# Tuning a minibinder against an ArsR family regulator

The target was an ArsR family transcriptional regulator from Coriobacteriia: MAETHMTNGCGCKIANDDTLRAHLANDDVVYSATQIFDALSDSTRFQILGVLVLGEKSVSDLQEVCHVSQSAISHQLRLLRDRGLVNARRDGQRMIYSLADEHVEQLLRVGLSHAAEDARPE

The starting design was a 66-residue minibinder: QLSIESEEVQEYLWVVFELFLGKKDKSEEAFVEMVLRMAREIGYNALSEEELELAARQFFRENANQ

A model of the two together, with the target as the first chain:
């Protein structure tokens, strides 16, 4: 969408522009946003998050679907947990992971949708 | 003691335990070896190896054999 430099004449704000300016001025928000994108920059972490969009999974399920070593899945889940991008709960002898934030889902979907458009130009 | 019972350490032990149950050797020593080996591979240093070994043994005795 094209950015506008003016508000509407009805006292309405250009909500996205004003909100963006406020967020950019907040160092904590900017830092948190960079941590989200850093987490998404690894193909294994991206795949884990993508699978979790489809539903919660145990560690064993994630390892199988992602085709990674036991150490790799453990490491990546700890990083995602530390970044607050996934939640974990115990179900019997299984650890069940789920997305912590639906905004992460939207970022994944937008990124994949955009990449698919680039991959299919005719 | 606090570090052994922390949610972070318990989550790690539960992750390893779930993966461990897929293995043939289900002894306490096999579990402890797996906990320590995976911790070295990923650089997990929330506990020393001695502390982590104790946590793994306590975890196993509480959760694997009743």
């Amino acid at each position: 969408m094209a950015e506008t430099h003016m508000t509407n004449g009805c006292g309405c704000k250009i909500a996205n522009d004003d909100t963006l300016r406020a967020h950019l001025a907040n160092d904590d928000v900017v830092y948190s946003a960079t941590q989200i994108f850093d987490a998404l920059s690894d193909s294994t972490r991206f795949q884990i998050l993508g699978v979790l969009v489809l539903g919660e999974k145990s560690v064993s399920d994630l390892q199988e679907v992602c085709h990674v070593s036991q150490s790799a899945i453990s490491h990546q889940l700890r990083l995602l947990r530390d970044r607050g991008l996934v939640n974990a709960r115990r179900d019997g002898q299984r650890m069940i992971y789920s997305l912590a934030d639906e905004h992460v889902e939207q970022l994944l979907r937008v990124g994949l949708s955009h990449a698919a458009e680039d991959a299919r130009p005719e | 003691q606090l570090s052994i019972e922390s949610e972070e350490v318990q989550e790690y032990l539960w992750v390893v335990f779930e993966l461990f149950l897929g293995k043939k050797d289900k002894s306490e020593e096999a579990f402890v070896e797996m906990v320590l080996r995976m911790a070295r591979e990923i650089g997990y240093n929330a506990l020393s190896e001695e502390e982590l070994e104790l946590a793994a043994r306590q975890f196993f005795r509480e959760n694997a054999n009743q």

The site on the target combined helical residues (Val59, Ser60 and the stretch from Gln70 to Arg81) with strand and loop residues from Ala88 to Tyr97. Binder helix 1 lay across both parts, while helix 2 and the following loop met target Gln70, Ser71, His75 and Arg78. All structures and binding effects here were computed, not measured. Each variant was made from the current lead, the best design up to that point, and compared with it.

## Helix 1 around target Ser60 and Gln93

E18D was predicted to strengthen binding. Binder Glu18 had hydrogen bonded to target Ser58 and Ser60 and to the backbone of Val59, Ser60 and Met95. The shorter Asp kept the Ser60 and Met95 bonds and added a salt bridge and a backbone hydrogen bond with target Arg94, while binder Leu19 gained packing against target Ser60 and Gln63. These gains may have outweighed the lost bonds. This variant became the current lead.

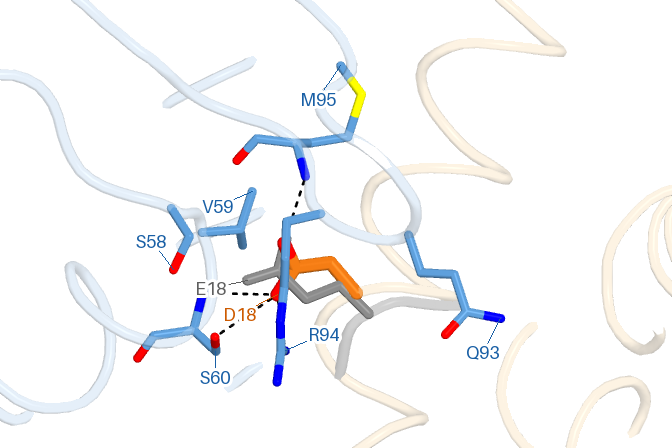
E18D, with the old side chain in gray, the new one in orange, and target residues including Ser60, Arg94 and Met95 in blue. Dashes in these pictures mark polar contacts in a single prediction; the text goes by what most predictions agree on, which may be fewer bonds.

F17Y left predicted binding about the same. Either ring rested against target Gln93, and the added hydroxyl found no new partner. The current lead kept Phe17.

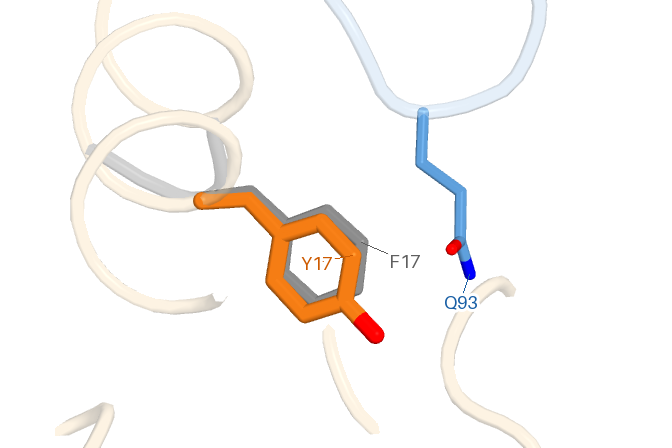
F17Y beside target Gln93.

With D18Y, predicted binding was far weaker. The variant could not be placed reliably on the target, so its contacts were unknown. A bulky aromatic ring probably could not replace a small carboxylate that accepted hydrogen bonds from the target backbone.

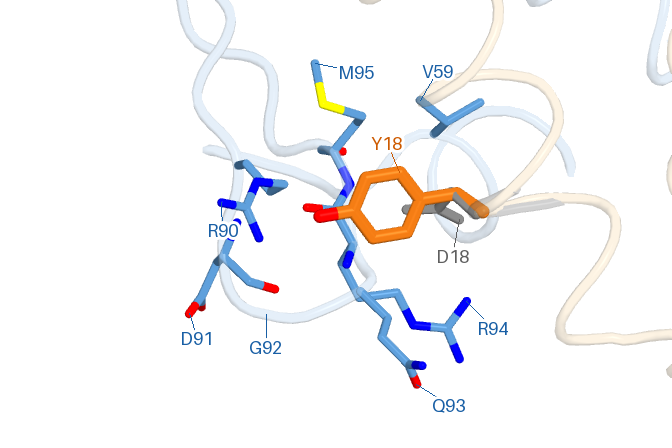
D18Y overlaid on the current lead's pose, near target Val59, Arg94 and Met95.

## The flanks of helix 1 and the face of helix 2

Together, E11D, L19A and L21F were expected to hurt badly, and no dependable pose emerged. In the current lead, binder Glu11 bonded to target Arg81 and Tyr97, Leu19 sat among target Val59, Gln70 and their neighbors, and Leu21 touched target Gln93 and Arg94. Lost reach, lost packing or added bulk could each have contributed.

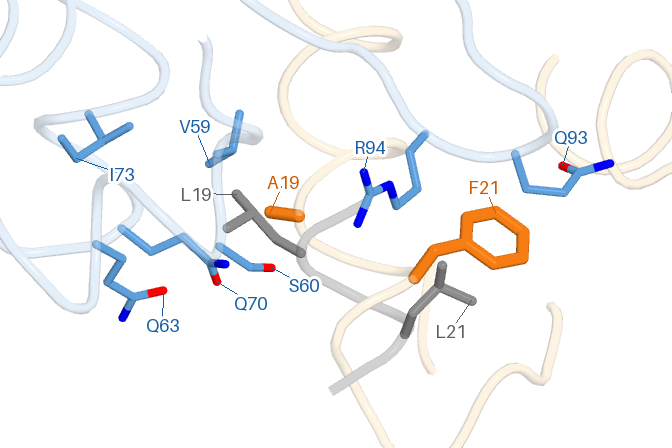
L19A and L21F with target Val59, Gln70, Gln93 and Arg94.

L19D, I42H and Y44W were predicted to weaken binding greatly, leaving the binding mode uncertain. Putting a charge where Leu19 had covered nonpolar target Val59 and Ile73 was a plausible cause. However, the binder's contacts from Ile42 to target Ser71 and His75, and from Tyr44 to target Arg78, were also at stake.

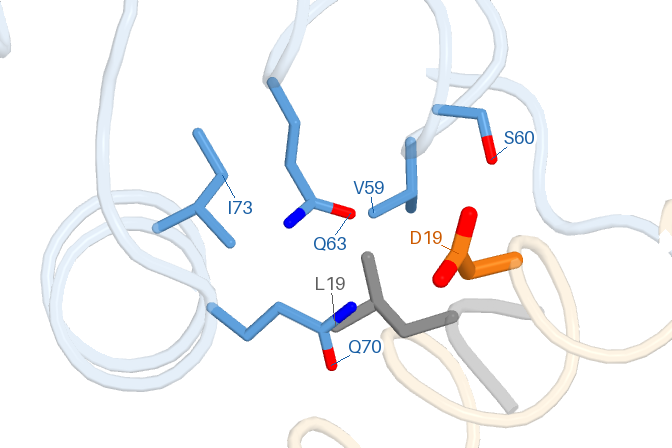
L19D among target Val59, Gln63, Gln70 and Ile73.

Predicted binding was also much weaker with E11P, F17L and L21F, which gave no trustworthy complex. Proline cannot form Glu11's salt bridge to target Arg81 and tends to disrupt helices. Its effect could not be separated from the other mutations, both at positions that had touched target Gln93.

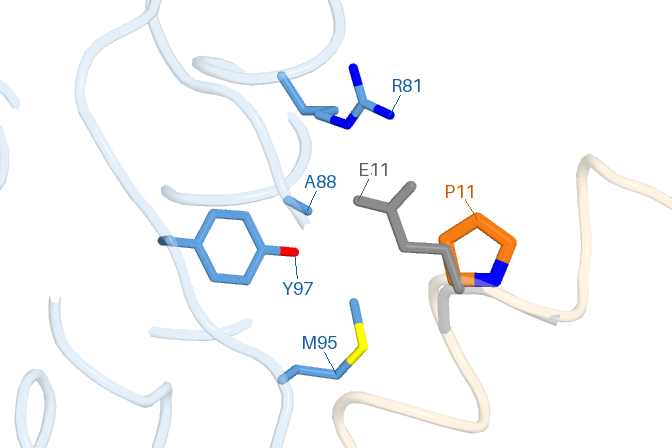
E11P overlaid on the current lead's pose, near target Arg81 and Tyr97.

M34S was expected to hurt. Binder Met34 had only grazed target Gln70, Ser made no lasting contact, and binder Met38 gained packing against target Ser71 and Ser74. The contacts did not explain the decline.

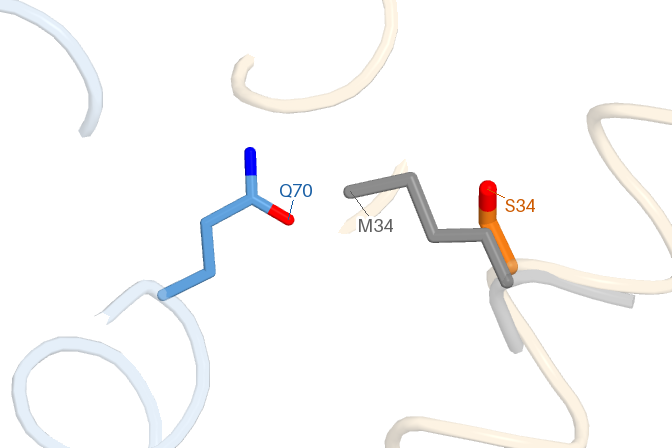
M34S near target Gln70.

Combining E11Q, W14Q and V15Y made predicted binding far weaker, with no reliable placement. The mutations removed the charge facing target Arg81 and the indole lying on target Arg90 and Met95. They also put a large ring where Val15 had fitted against target Val59, Ser74 and Tyr97. Any of these could have mattered.

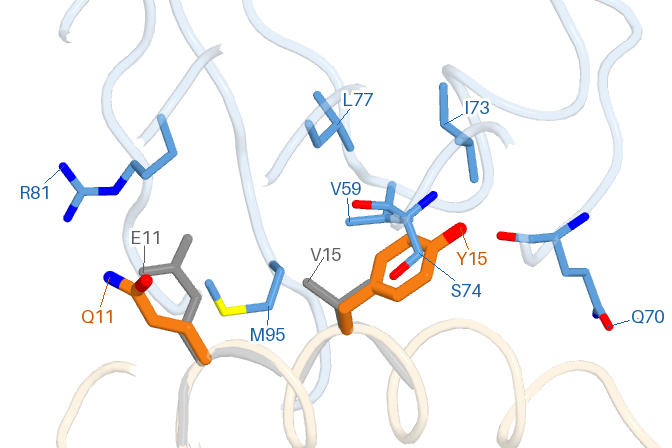
V15Y and E11Q overlaid on the current lead's pose, with target Val59, Ser74 and Arg81.

## Helix 1 and the loop after it

F17Y, D18E and K23E together were predicted to strengthen binding. Tyr17 stayed against target Gln93, and Glu18 recovered its original hydrogen bonds while giving up the salt bridge to target Arg94. In the loop, Lys23 had lacked a stable partner, whereas Glu23 hydrogen bonded to target Gln70. Binder Glu11 also gained a salt bridge to target Arg78, and Leu19 lost some packing. Glu23 was a plausible source of the gain, but was never tested alone. All three mutations went into the current lead.

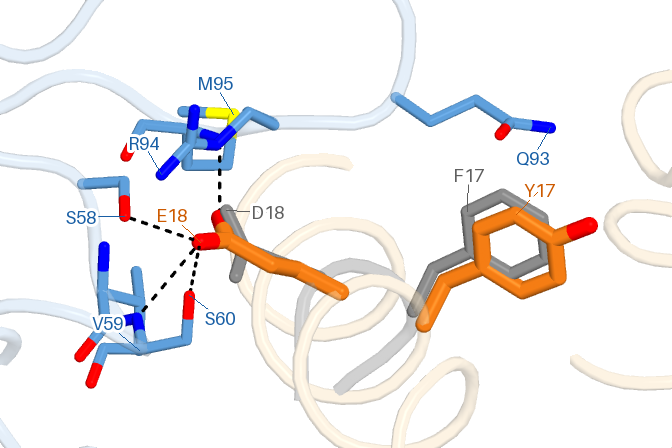
D18E and F17Y with target Ser58, Ser60, Gln93 and Met95.

E18A was expected to hurt severely, and the variant had no credible pose. A methyl group can make none of Glu18's side-chain hydrogen bonds to the target's serines and backbone, which suggested that this network anchored helix 1.

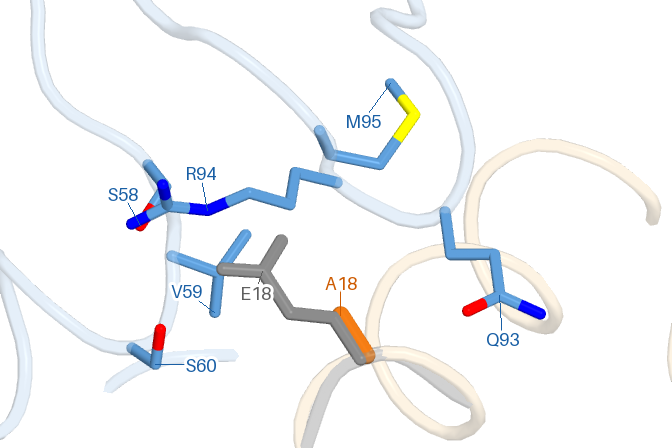
E18A overlaid on the current lead's pose, with target Ser58, Ser60 and Met95.

On its own, L21F weakened predicted binding. Both Leu and Phe leaned on target Gln93, so the contacts offered no clear reason.

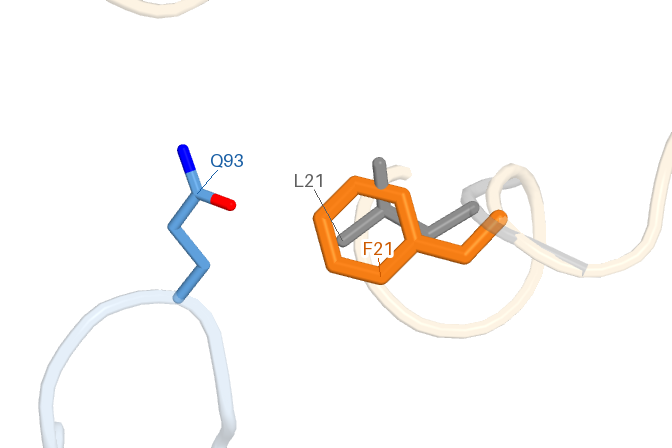
L21F beside target Gln93.

Predicted binding was weaker with E11Y, N63S and N65L. Tyr11 lay against target Arg81, Met95 and Tyr97 and kept the Tyr97 hydrogen bond, but lost the salt bridges to target Arg78 and Arg81. Binder Asn63 had merely brushed target Gln93, and neither Ser63 nor Leu65 held a contact. The lost charge pairing may have mattered, though it was not isolated here.

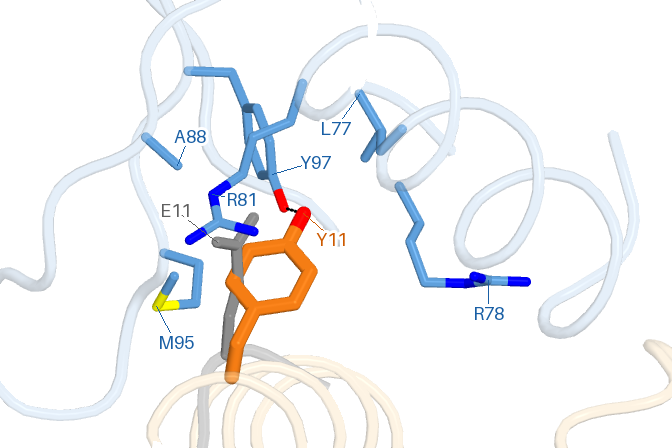
E11Y with target Arg78, Arg81, Met95 and Tyr97.

## The target helix from Ser71 to Arg81

I42E was predicted to strengthen binding greatly. Binder Ile42 had rested on target Ser71 and His75. Glu kept both contacts and added a hydrogen bond to target Ser74 and a salt bridge to target Arg78. That arginine lost its bridge to binder Glu11 and gained packing from binder Tyr44. A carboxylate apparently suited this polar, positively charged patch better than a hydrocarbon did. The variant became the current lead.

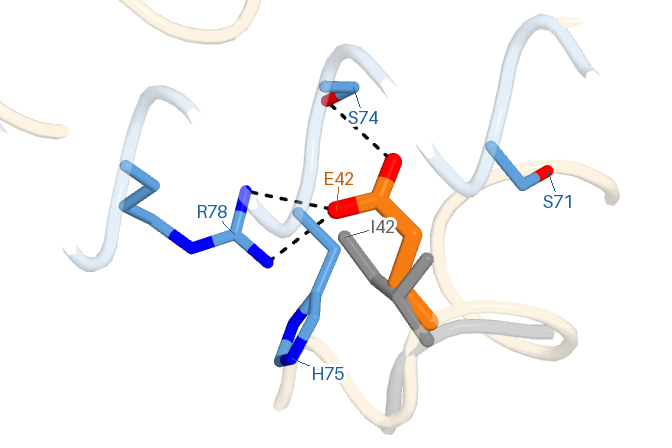
I42E with target Ser71, Ser74, His75 and Arg78.

E11V made little difference to predicted binding and was not kept. Val still touched target Met95 but lost the bonds to target Arg81 and Tyr97. Binder Glu7 picked up a salt bridge to Arg81, which may have compensated.

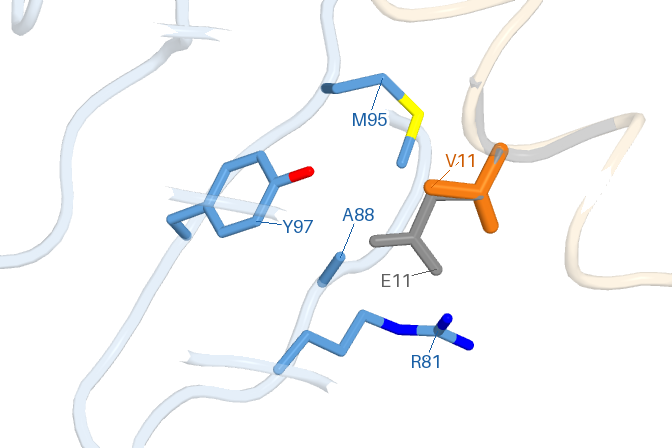
E11V near target Arg81, Met95 and Tyr97.

The combination of E11S, R37N and E41H was expected to hurt a great deal. Ser11 offered only a hydrogen bond to target Arg81, in place of Glu11's salt bridge and wider contacts. Asn37 lost a marginal contact with target Gln70, and His41 only skimmed target Ser71, where Glu41 had hydrogen bonded. Loosening both binder helices at once may have been the problem.

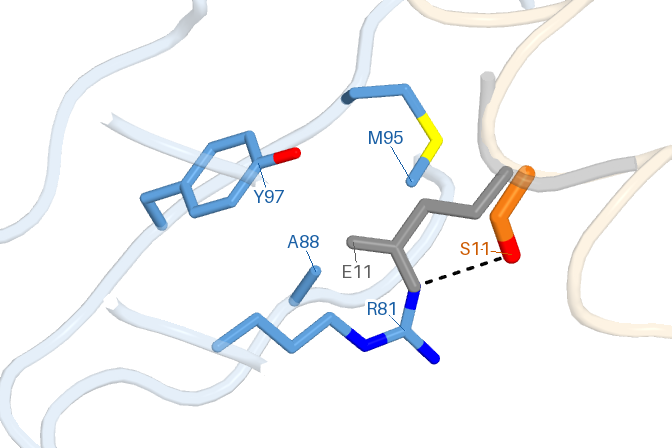
E11S near target Arg81, Met95 and Tyr97.

With E42A, predicted binding was weaker. Ala reached only target His75, losing the Ser74 hydrogen bond and the Arg78 salt bridge, and binder Glu8 came close to the like-charged target Asp82. This supported the idea that Glu42's carboxylate was itself useful.

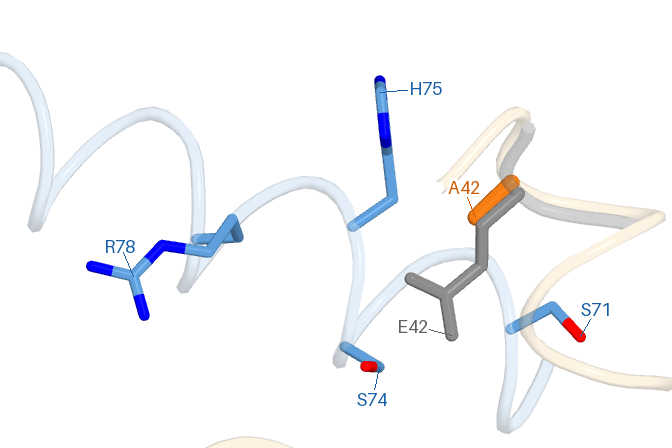
E42A with target Ser74, His75 and Arg78.

## Across both binder helices

W14Y, L19D and M38Y were predicted to weaken binding sharply, and no reliable pose was found. Trp14 had covered target Arg90, Gln93 and Met95, Leu19 had met target Val59 and Gln70, and Met38 had also touched that glutamine. Both variants containing Asp19 fared poorly, consistent with a need for nonpolar packing there, but both carried other mutations.

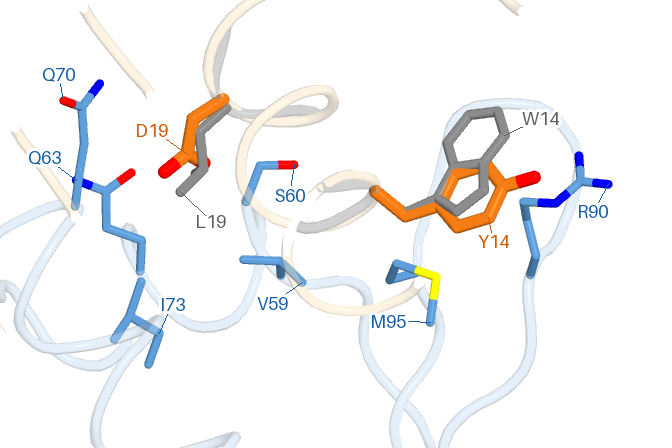
W14Y and L19D overlaid on the current lead's pose, with target Val59, Gln70, Arg90 and Met95.

Y12N, E41Y and Y44E gave much weaker predicted binding. Tyr41 spread over target Ser71, Ala72 and His75 but lacked Glu41's hydrogen bond, Glu44 lost Tyr44's contact with target Arg78, and binder position 12 remained peripheral. Binder Glu11 also lost packing and its bond to target Tyr97. New contacts elsewhere, including a salt bridge from binder Glu18 to target Arg94, evidently did not make up for this.

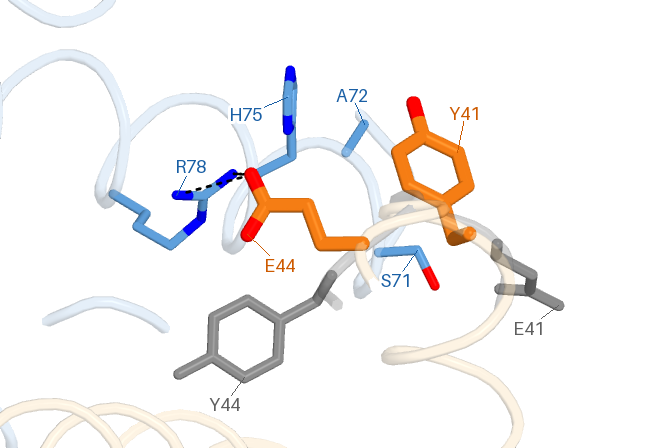
E41Y and Y44E with target Ser71, Ala72, His75 and Arg78.

E18D, applied to the current lead, left predicted binding essentially unchanged. Asp again traded hydrogen bonds with target Ser58 and Val59 for bonds to Arg94. Binder Leu19 and Leu21 gained packing, but Glu11 lost its bond to target Tyr97. The earlier advantage of Asp therefore seemed to depend on the surrounding sequence, and Glu18 stayed.

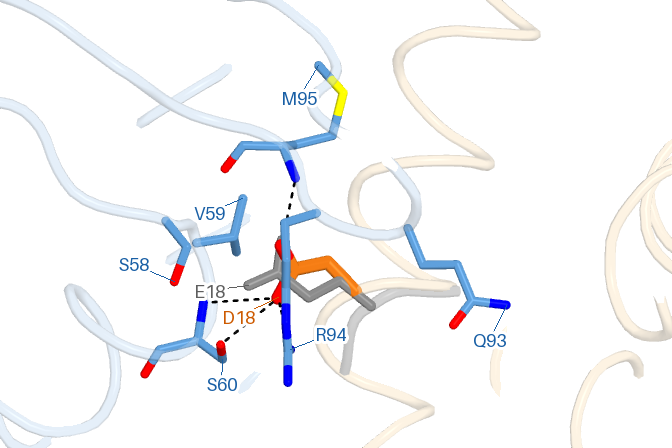
E18D with target Ser58, Ser60, Arg94 and Met95.

## The whole interface

The best design carried F17Y, K23E and I42E, and its predicted binding was far stronger than that of the starting design: QLSIESEEVQEYLWVVYELFLGEKDKSEEAFVEMVLRMAREEGYNALSEEELELAARQFFRENANQ

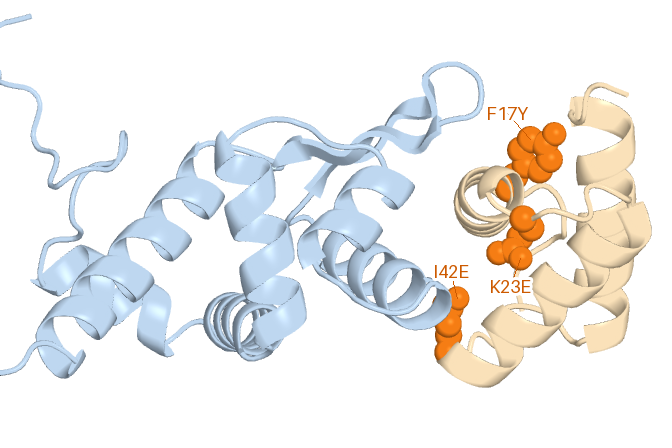
The final complex, with the target in pale blue, the binder in pale orange and the side chains that differ from the start as orange spheres.

The predictions favored a carboxylate on each of the binder's contacting helices. At position 18, either Glu or Asp could engage target Ser60 and the nearby backbone, whereas Ala and Tyr were very costly. At position 42, Glu paired with target Ser74 and Arg78 and was preferred to Ile or Ala. Position 17 accepted Phe or Tyr, and position 11 tolerated Val, with binder Glu7 then pairing with target Arg81.

Around these, the favored design kept nonpolar packing from binder Trp14, Val15 and Leu19 over target Val59 and Met95, hydrogen bonds from binder Glu23 and Glu41 to target Gln70 and Ser71, and binder Tyr44 against target Arg78. Those positions were only changed in combinations, so their individual needs were less certain. The predictions argued against Phe at binder position 21 and Ser at 34 and, more tentatively, against a charge at 19 or a proline in helix 1.